The starting design is a nanobody (VHH) of 121 residues, modelled against an HTH cro/C1-type domain-containing protein from Carnobacteriaceae, of which the sequence here may be a single domain.

Target sequence: MCELANMRKAIGYTQTDMAKEFGISLQAYYRKEKGYTPFTDSEKVIFKNLVIKVFPSATIDSIFFAENAKKYKEV

Starting design: QVQLVESGGGLVQAGGSLRLSCAASGYTSSISNIGWFRQAPGKEREGVAAMTDDGSATLYADSVKGRFTISRDKGKNTVYLQMDSLKPEDTATYYCAAMLYSNRRRLFDQWGQGTQVTVSS

Backbone model:
Amino acid sequence: MCELANMRKAIGYTQTDMAKEFGISLQAYYRKEKGYTPFTDSEKVIFKNLVIKVFPSATIDSIFFAENAKKYKEV
Amino acid sequence: QVQLVESGGGLVQAGGSLRLSCAASGYTSSISNIGWFRQAPGKEREGVAAMTDDGSATLYADSVKGRFTISRDKGKNTVYLQMDSLKPEDTATYYCAAMLYSNRRRLFDQWGQGTQVTVSS
């Protein structure tokens, strides 16, 4: 449902494909994409490197932080 | 096996609109994702917009968000790019491209011939 899932699908990757890229289990990747556990810094770099093959101007900020900046903030 | 044909390019003044069409034919059930790319002379080719086969997910380059809309007519095997508020920097050859389900490298490797879009000031 989230924007990360839309990005992944739009560049042609399944969750299984992403888990392989990250070197983690499918279940672990699923939990990260759903927001139950965080992405590591290295996983964010991996994700970004896949996106830039299609959209060269994408950045970690545009992928993970532009709309999500307020999601980190505790109220 | 899959043929992609772009149409709708042309010359338009800045601020204007164009609608590009991409007609897919042949073994179209093999297409997993489809998108629009552009390349200006001397620049690297860049993705403009991409979508899944069923249209459930879309992605846009930051430079075109809010101005361009990718859409599809599944019954006609046609994908569109509506381009509004055009700028001179949008001048490029625009290509329709597809990724096939069989492509293990997750690459857009099916390409149309391209259509020229020129935006004059």
């Amino acid at each position: 449902m989230c924007e990360l899932a839309n990005m992944r699908k739009a560049i042609g990757y399944t969750q299984t494909d992403m888990a392989k890229e990250f070197g983690i289990s499918l279940q672990a990747y699923y939990r990260k994409e759903k927001g139950y556990t965080p992405f590591t810094d290295s996983e964010k770099v991996i994700f970004k490197n896949l996106v830039i093959k299609v959209f060269p101007s994408a950045t970690i900020d545009s992928i993970f932080f532009a709309e999500n900046a307020k999601k980190y903030k505790e109220v | 096996q899959v043929q992609l044909v772009e149409s709708g390019g042309g010359l338009v003044q800045a601020g204007g609109s164009l609608r590009l069409s991409c007609a897919a034919s042949g073994y179209t059930s093999s297409i997993s994702n489809i998108g629009w790319f552009r390349q200006a002379p001397g620049k690297e080719r860049e993705g403009v917009a991409a979508m899944t086969d069923d249209g459930s997910a879309t992605l846009y380059a930051d430079s075109v968000k809010g101005r361009f809309t990718i859409s599809r007519d599944k019954g006609k095997n046609t994908v569109y790019l509506q381009m509004d508020s055009l700028k001179p920097e949008d001048t490029a050859t625009y290509y329709c491209a597809a990724m096939l389900y069989s492509n293990r490298r997750r690459l857009f490797d099916q390409w149309g011939q391209g259509t020229q879009v020129t935006v004059s000031s």

Residues are numbered sequentially along each chain, without an antibody numbering scheme. The binder meets two stretches of the target. Its CDR1 and CDR2 lie along the helix bearing N6, M7, K9 and A10, while CDR3 reaches the adjoining loop at G12 and Y13, and D17 beyond it. The second stretch, V54 to P56, rests against the binder's framework residues F37, E44, E46 and A61, along with L59 and F108, and the binder's G47 shares a backbone hydrogen bond with V54. All structures and effects on binding are computed predictions, and none is measured. Each candidate is built on, and compared with, the best design so far, called the baseline.

The first candidate makes the CDR3 change F108R, and predicted binding deteriorates sharply. The binder's F108 lies against the target's V54, whereas the arginine variant cannot be placed on the target with confidence. A charged side chain is probably a poor substitute for an aromatic ring beside a hydrophobic valine, and the change is dropped.

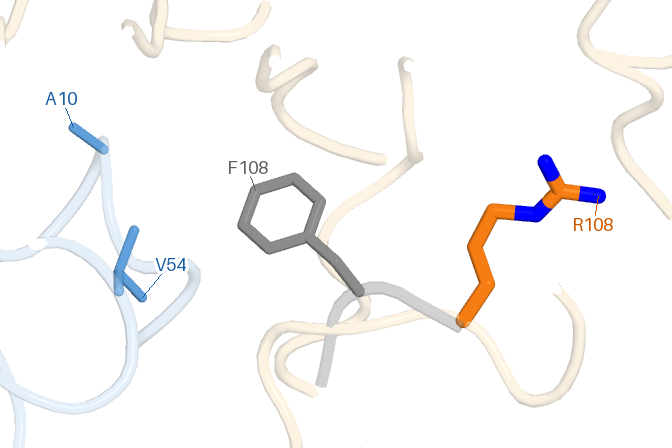
F108R beside target A10 and V54, with the old side chain gray, the new one orange and target residues blue, as in all the close-ups. Dashes in these pictures mark polar contacts in a single prediction; the text follows the consensus of the predictions, so the two can differ.

If N33S is introduced into CDR1, the target is predicted to find the binder a looser partner. The binder's N33 hydrogen-bonds to the backbone of target K9 and A10, and with serine no reliable arrangement emerges. Serine is polar too, but may be too short to reach the same backbone groups. The baseline stands.

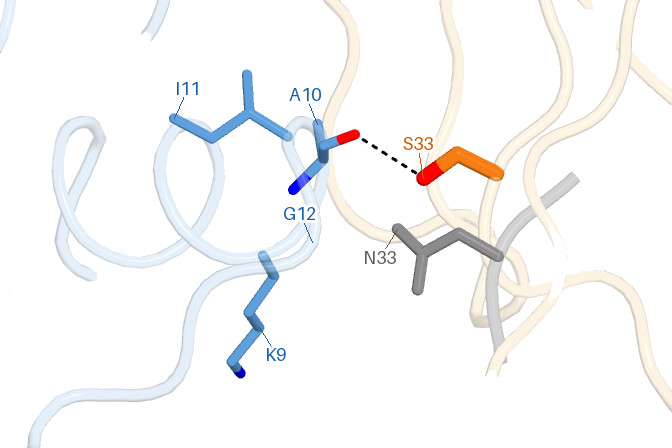
N33S with target residues K9 to G12.

At the same position, N33W is expected to weaken the complex. The placement of the binder is again uncertain, so no new contacts can be described. A bulky indole seems unlikely to reproduce the bonds that a compact amide makes to the target backbone, and asparagine stays.

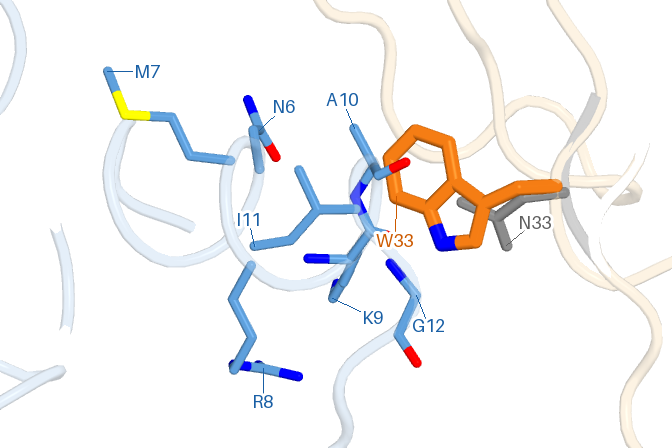
N33W, with the variant laid onto the earlier design's pose, beside target residues N6 to G12.

The R106P candidate, changed in CDR3, is predicted to bind far more tightly than the baseline. The binder's R106 touches target Y13 and forms a salt bridge with D17. Proline gives up that bridge but rests against both G12 and Y13, while the binder's M99 gains contact with I11. Its ring restricts the backbone and may hold CDR3 in a shape that fits this target loop. R106P is carried forward.

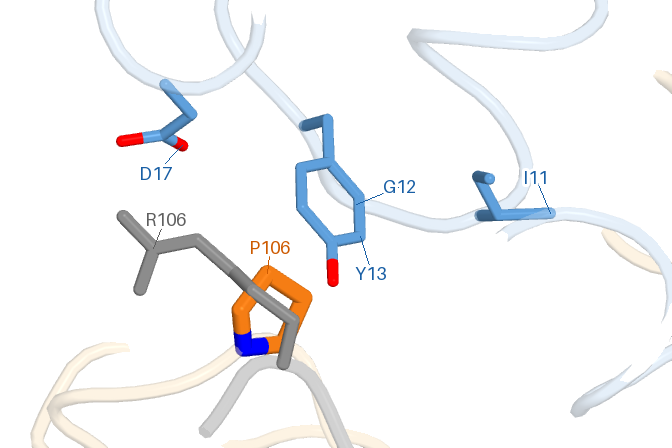
R106P with target I11, G12, Y13 and D17.

Carrying both T52L and L59F in CDR2, the binder is severely impaired in predicted binding. In the baseline, T52 touches target K9, and L59 sits among M7, A10 and F55. The double variant has no dependable binding geometry. Both replacements add bulk and may crowd the target helix, but their effects cannot be separated, and neither is kept.

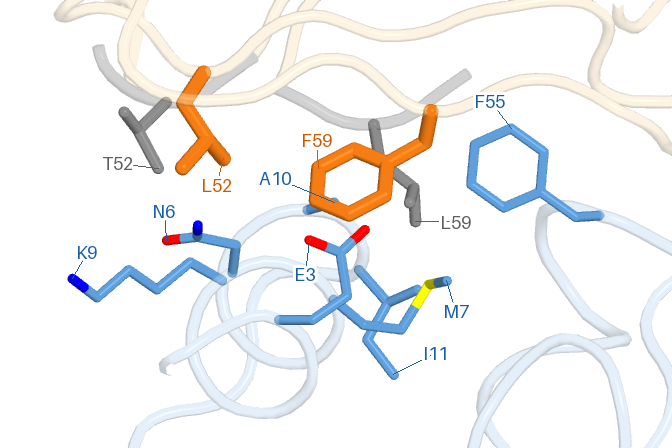
T52L and L59F with target residues including M7, K9, A10 and F55.

For the CDR3 change M99Q, the prediction is a large loss of binding. The binder's methionine lies against target I11 and G12, which glutamine only grazes, and P106 also loses touch with G12. The two side chains are of similar length, so the loss plausibly comes from putting a polar amide where a nonpolar chain fits. Methionine is retained.

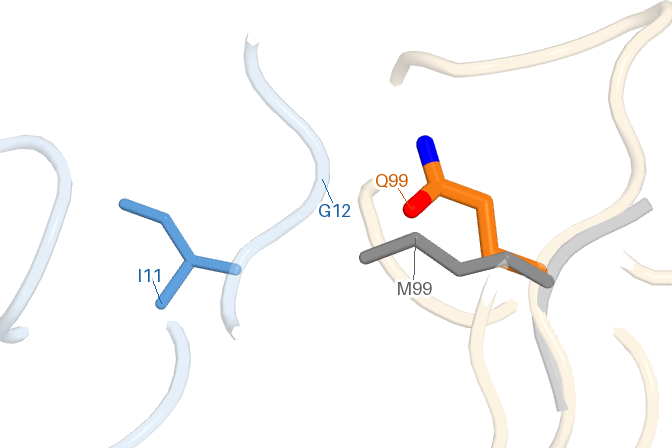
M99Q beside target I11 and G12.

With I34L in CDR1, the target is expected to find the binder a tighter partner. Neither isoleucine nor leucine makes a lasting contact with the target, although the binder's A50 now meets target F55. The effect is presumably indirect, perhaps a shift in the nanobody's internal packing next to N33. I34L joins R106P in the baseline.

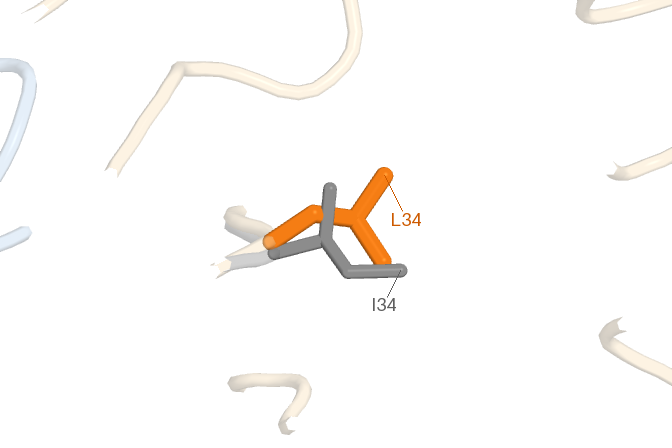
I34L, with no target residue near enough to be drawn.

P106Y is expected to weaken the complex. Tyrosine keeps the contact with target Y13 and adds both packing and a hydrogen bond with D17, but it lacks proline's contact with G12. The new interactions apparently fail to make up for the lost fit, or the lost rigidity, at the target loop. Proline remains in the baseline.

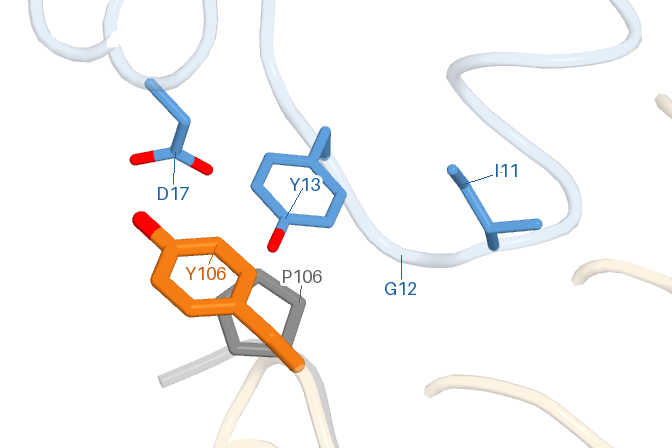
P106Y with target I11, G12, Y13 and D17.

Taken alone, N33P is predicted to bind much less tightly than the baseline. Asparagine's hydrogen bonds to the target backbone at K9 and A10 give way to an unresolved placement of the binder. Proline has no hydrogen bond to donate and may also distort CDR1, so the rigidity that seems useful in CDR3 does not transfer here. It is not adopted.

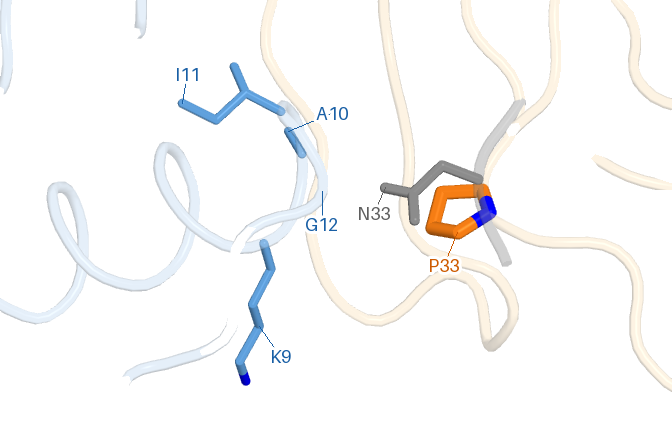
N33P with target residues K9 to G12.

Carrying L59W in CDR2, the binder is essentially unchanged in predicted binding. Tryptophan keeps leucine's contacts with target M7 and F55, and reaches E3 in place of A10. Elsewhere, the binder's A50 picks up A10, its D62 hydrogen-bonds to target S62, and its R105 bonds to the backbone of G12. Against this, the backbone bond from binder T58 to target N6 is lost, as is the contact of P106 with G12. The gains and losses appear to cancel, and leucine stays, although the position evidently has room for a large ring.

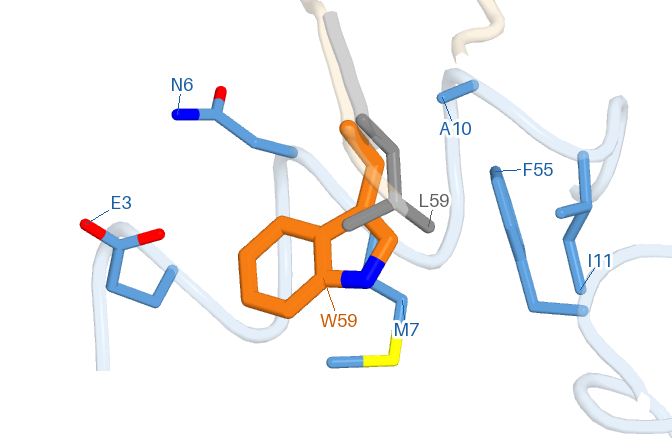
L59W with target residues including E3, M7, A10 and F55.

For A57M, also in CDR2, predicted binding deteriorates greatly. The binder's alanine sits against N6 and K9 on the target helix, and the methionine variant finds no convincing way to dock. The likely reason is that this close approach leaves room for little more than a methyl group. The baseline is unaltered.

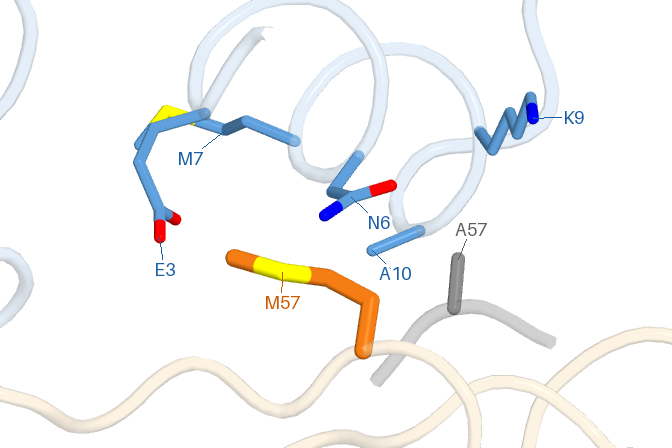
A57M with target E3, N6, M7, K9 and A10.

If D53I in CDR2 and P106R in CDR3 are introduced together, the target is predicted to gain a tighter partner. Position 53 makes no persistent target contact as either residue. The restored arginine touches target Y13, regains its salt bridge with D17, and now also hydrogen-bonds to the backbone of G12, while the binder's A57 gains contact with A10. Since proline was much preferred to arginine earlier, the value of this position may depend on its surroundings, which now include L34 and I53. Neither change can be credited separately, and both are carried forward.

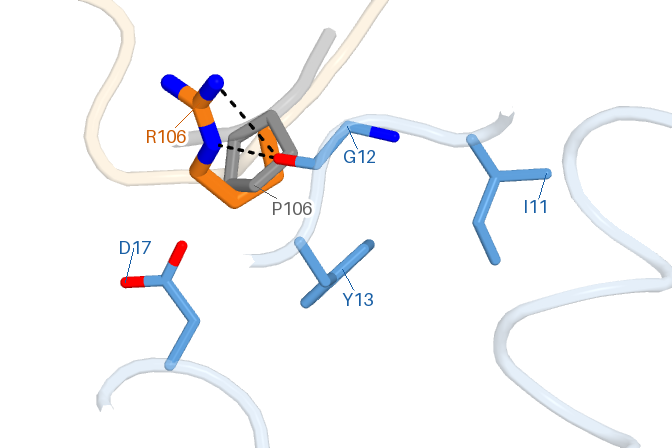
P106R with target I11, G12, Y13 and D17.

N33T is expected to weaken the complex severely. As with serine, tryptophan and proline, the binder cannot be confidently positioned once the asparagine bonded to target K9 and A10 is replaced. Threonine offers a hydroxyl on a short, branched side chain, which suggests that the site needs the reach and geometry of the amide rather than polarity alone. N33 is kept.

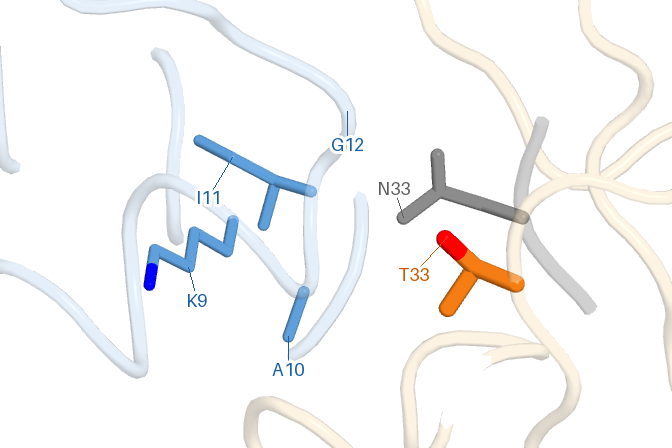
N33T with target residues K9 to G12.

Taken alone, the CDR2 variant S56N is predicted to bind about as tightly as the baseline. The binder's serine only brushes target M1 and N6, and asparagine only brushes N6. Exchanging small polar residues at the rim of the interface seems to matter little, and serine is left in place.

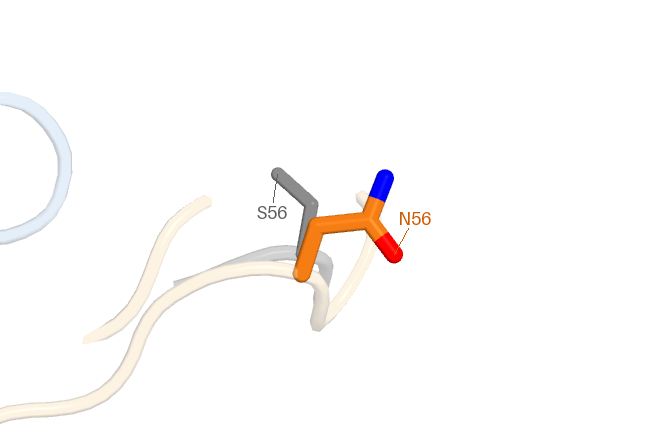
S56N, with no target residue close enough to be shown.

Carrying F108L, the binder is greatly impaired in predicted binding. Leucine does not maintain phenylalanine's contact with target V54. The binder also loses the contacts of E44 with P56 and of A50 with F55, and the bond from R106 to the G12 backbone, although L59 gains A10 and M99 gains I11. Hydrophobic character alone thus appears insufficient, perhaps because leucine lacks the length and broad face of the ring. The change is discarded.

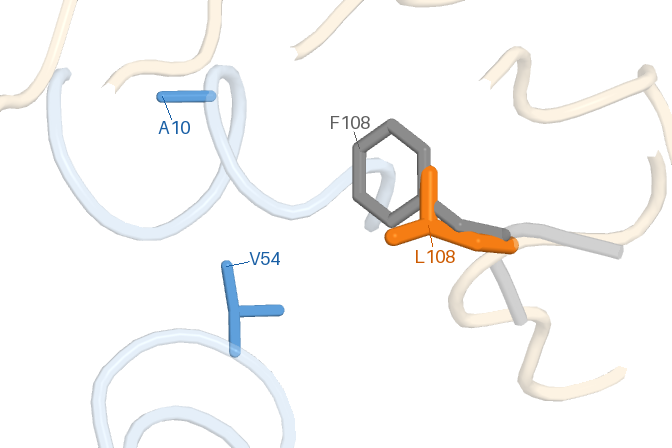
F108L beside target A10 and V54.

For F108Q, predicted binding falls steeply. Glutamine likewise makes no sustained target contact, and the binder's A50 leaves F55 while M99 moves from G12 to I11. New contacts, of binder L59 with A10 and binder Y101 with the G12 backbone, do not compensate. A polar amide probably cannot cover target V54 as the ring does, so phenylalanine stays.

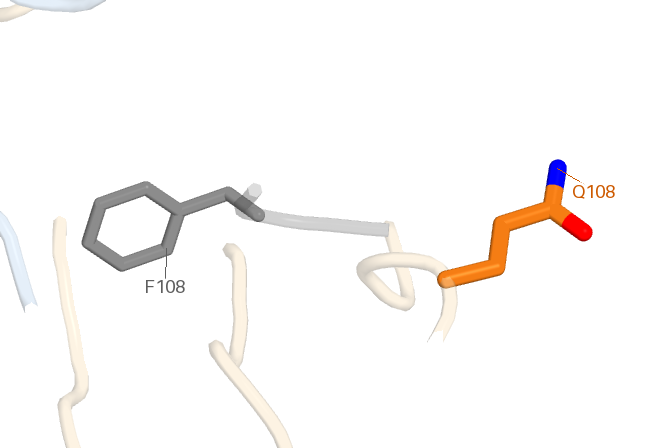
F108Q, with the old binder laid onto the new pose and no target residue near enough to be drawn.

With R105S and F108M together in CDR3, the target is expected to find the binder a much looser partner. Position 105 only skims target Y13 as either residue. Methionine fails to hold the contact with V54, and the binder's E44 loses P56 while L59 gains A10. The other replacements of F108 make methionine the likelier cause, though this pair does not isolate it. Neither change is kept.

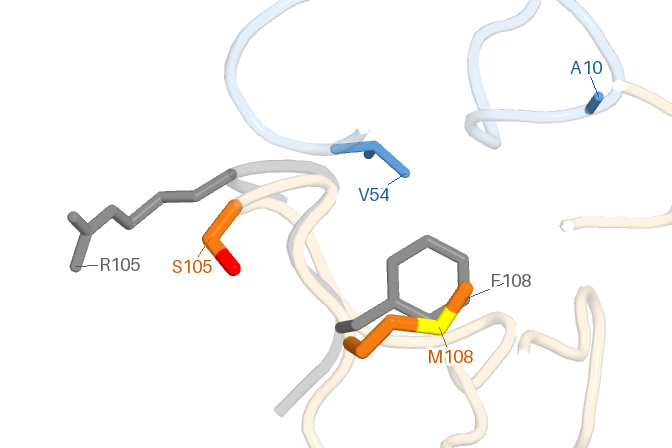
F108M and R105S, with target A10 and V54.

The combination of A50L in CDR2 and R106E in CDR3 is expected to weaken the complex greatly. Leucine extends alanine's contact with target F55 to A10, I11 and V54, but the binder's F108 loses V54 and A57 loses A10. Glutamate retains none of arginine's interactions with G12, Y13 and D17. The binder's R104 instead pairs with D17, while L107 reaches K53 and L59 reaches A10. Leucine may displace F108, and glutamate may be repelled by D17, but the share of each is unknown. The baseline stands.

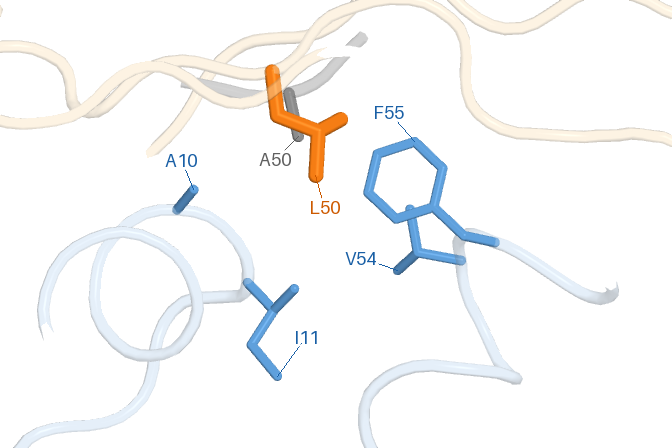
A50L with target A10, I11, V54 and F55.

The best design overall is the one obtained with D53I and P106R.

Final design: QVQLVESGGGLVQAGGSLRLSCAASGYTSSISNLGWFRQAPGKEREGVAAMTIDGSATLYADSVKGRFTISRDKGKNTVYLQMDSLKPEDTATYYCAAMLYSNRRRLFDQWGQGTQVTVSS

Its interface is modelled with confidence, and it is predicted to bind far better than the starting design. Because position 106 returns to arginine, the two differ only by I34L and D53I. Neither residue holds a steady contact with the target, so they presumably act through the shape or seating of the binder, in a way the contacts do not fully explain.

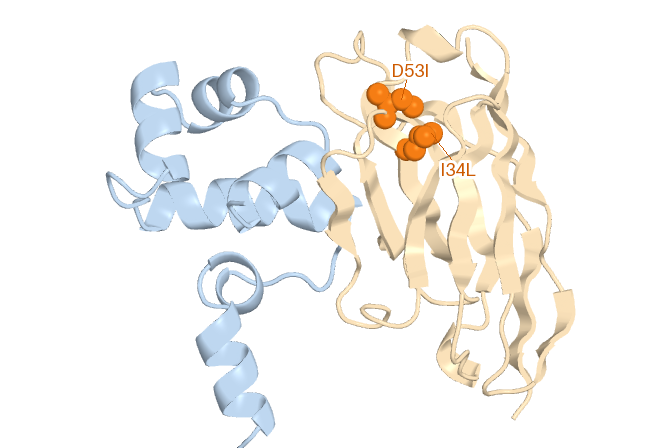
The whole final complex, with the target pale blue, the binder pale orange and the side chains that differ from the start as orange spheres.

Against this target, the predictions favor a binder that keeps N33 bonded to the backbone of K9 and A10, and the aromatic F108 against V54, since every candidate replacing either fares worse. They favor a small residue at binder position 57, close to the target helix, and nonpolar methionine over glutamine at 99, beside G12. Position 59 accepts leucine or tryptophan against target M7 and F55, and position 56 accepts serine or asparagine. At 106, proline and arginine each feature in an improved design, and each then engages both G12 and Y13, with arginine also pairing with D17. The framework contacts with target V54 to P56 persist but are untested by substitution, and L34 and I53 are worth keeping behind the interface. The predictions argue against polar or aliphatic substitutes for F108 and against bulk at 57. Less certainly, because the changes come in pairs, they also argue against enlarging positions 50 and 52 or placing a negative charge at 106.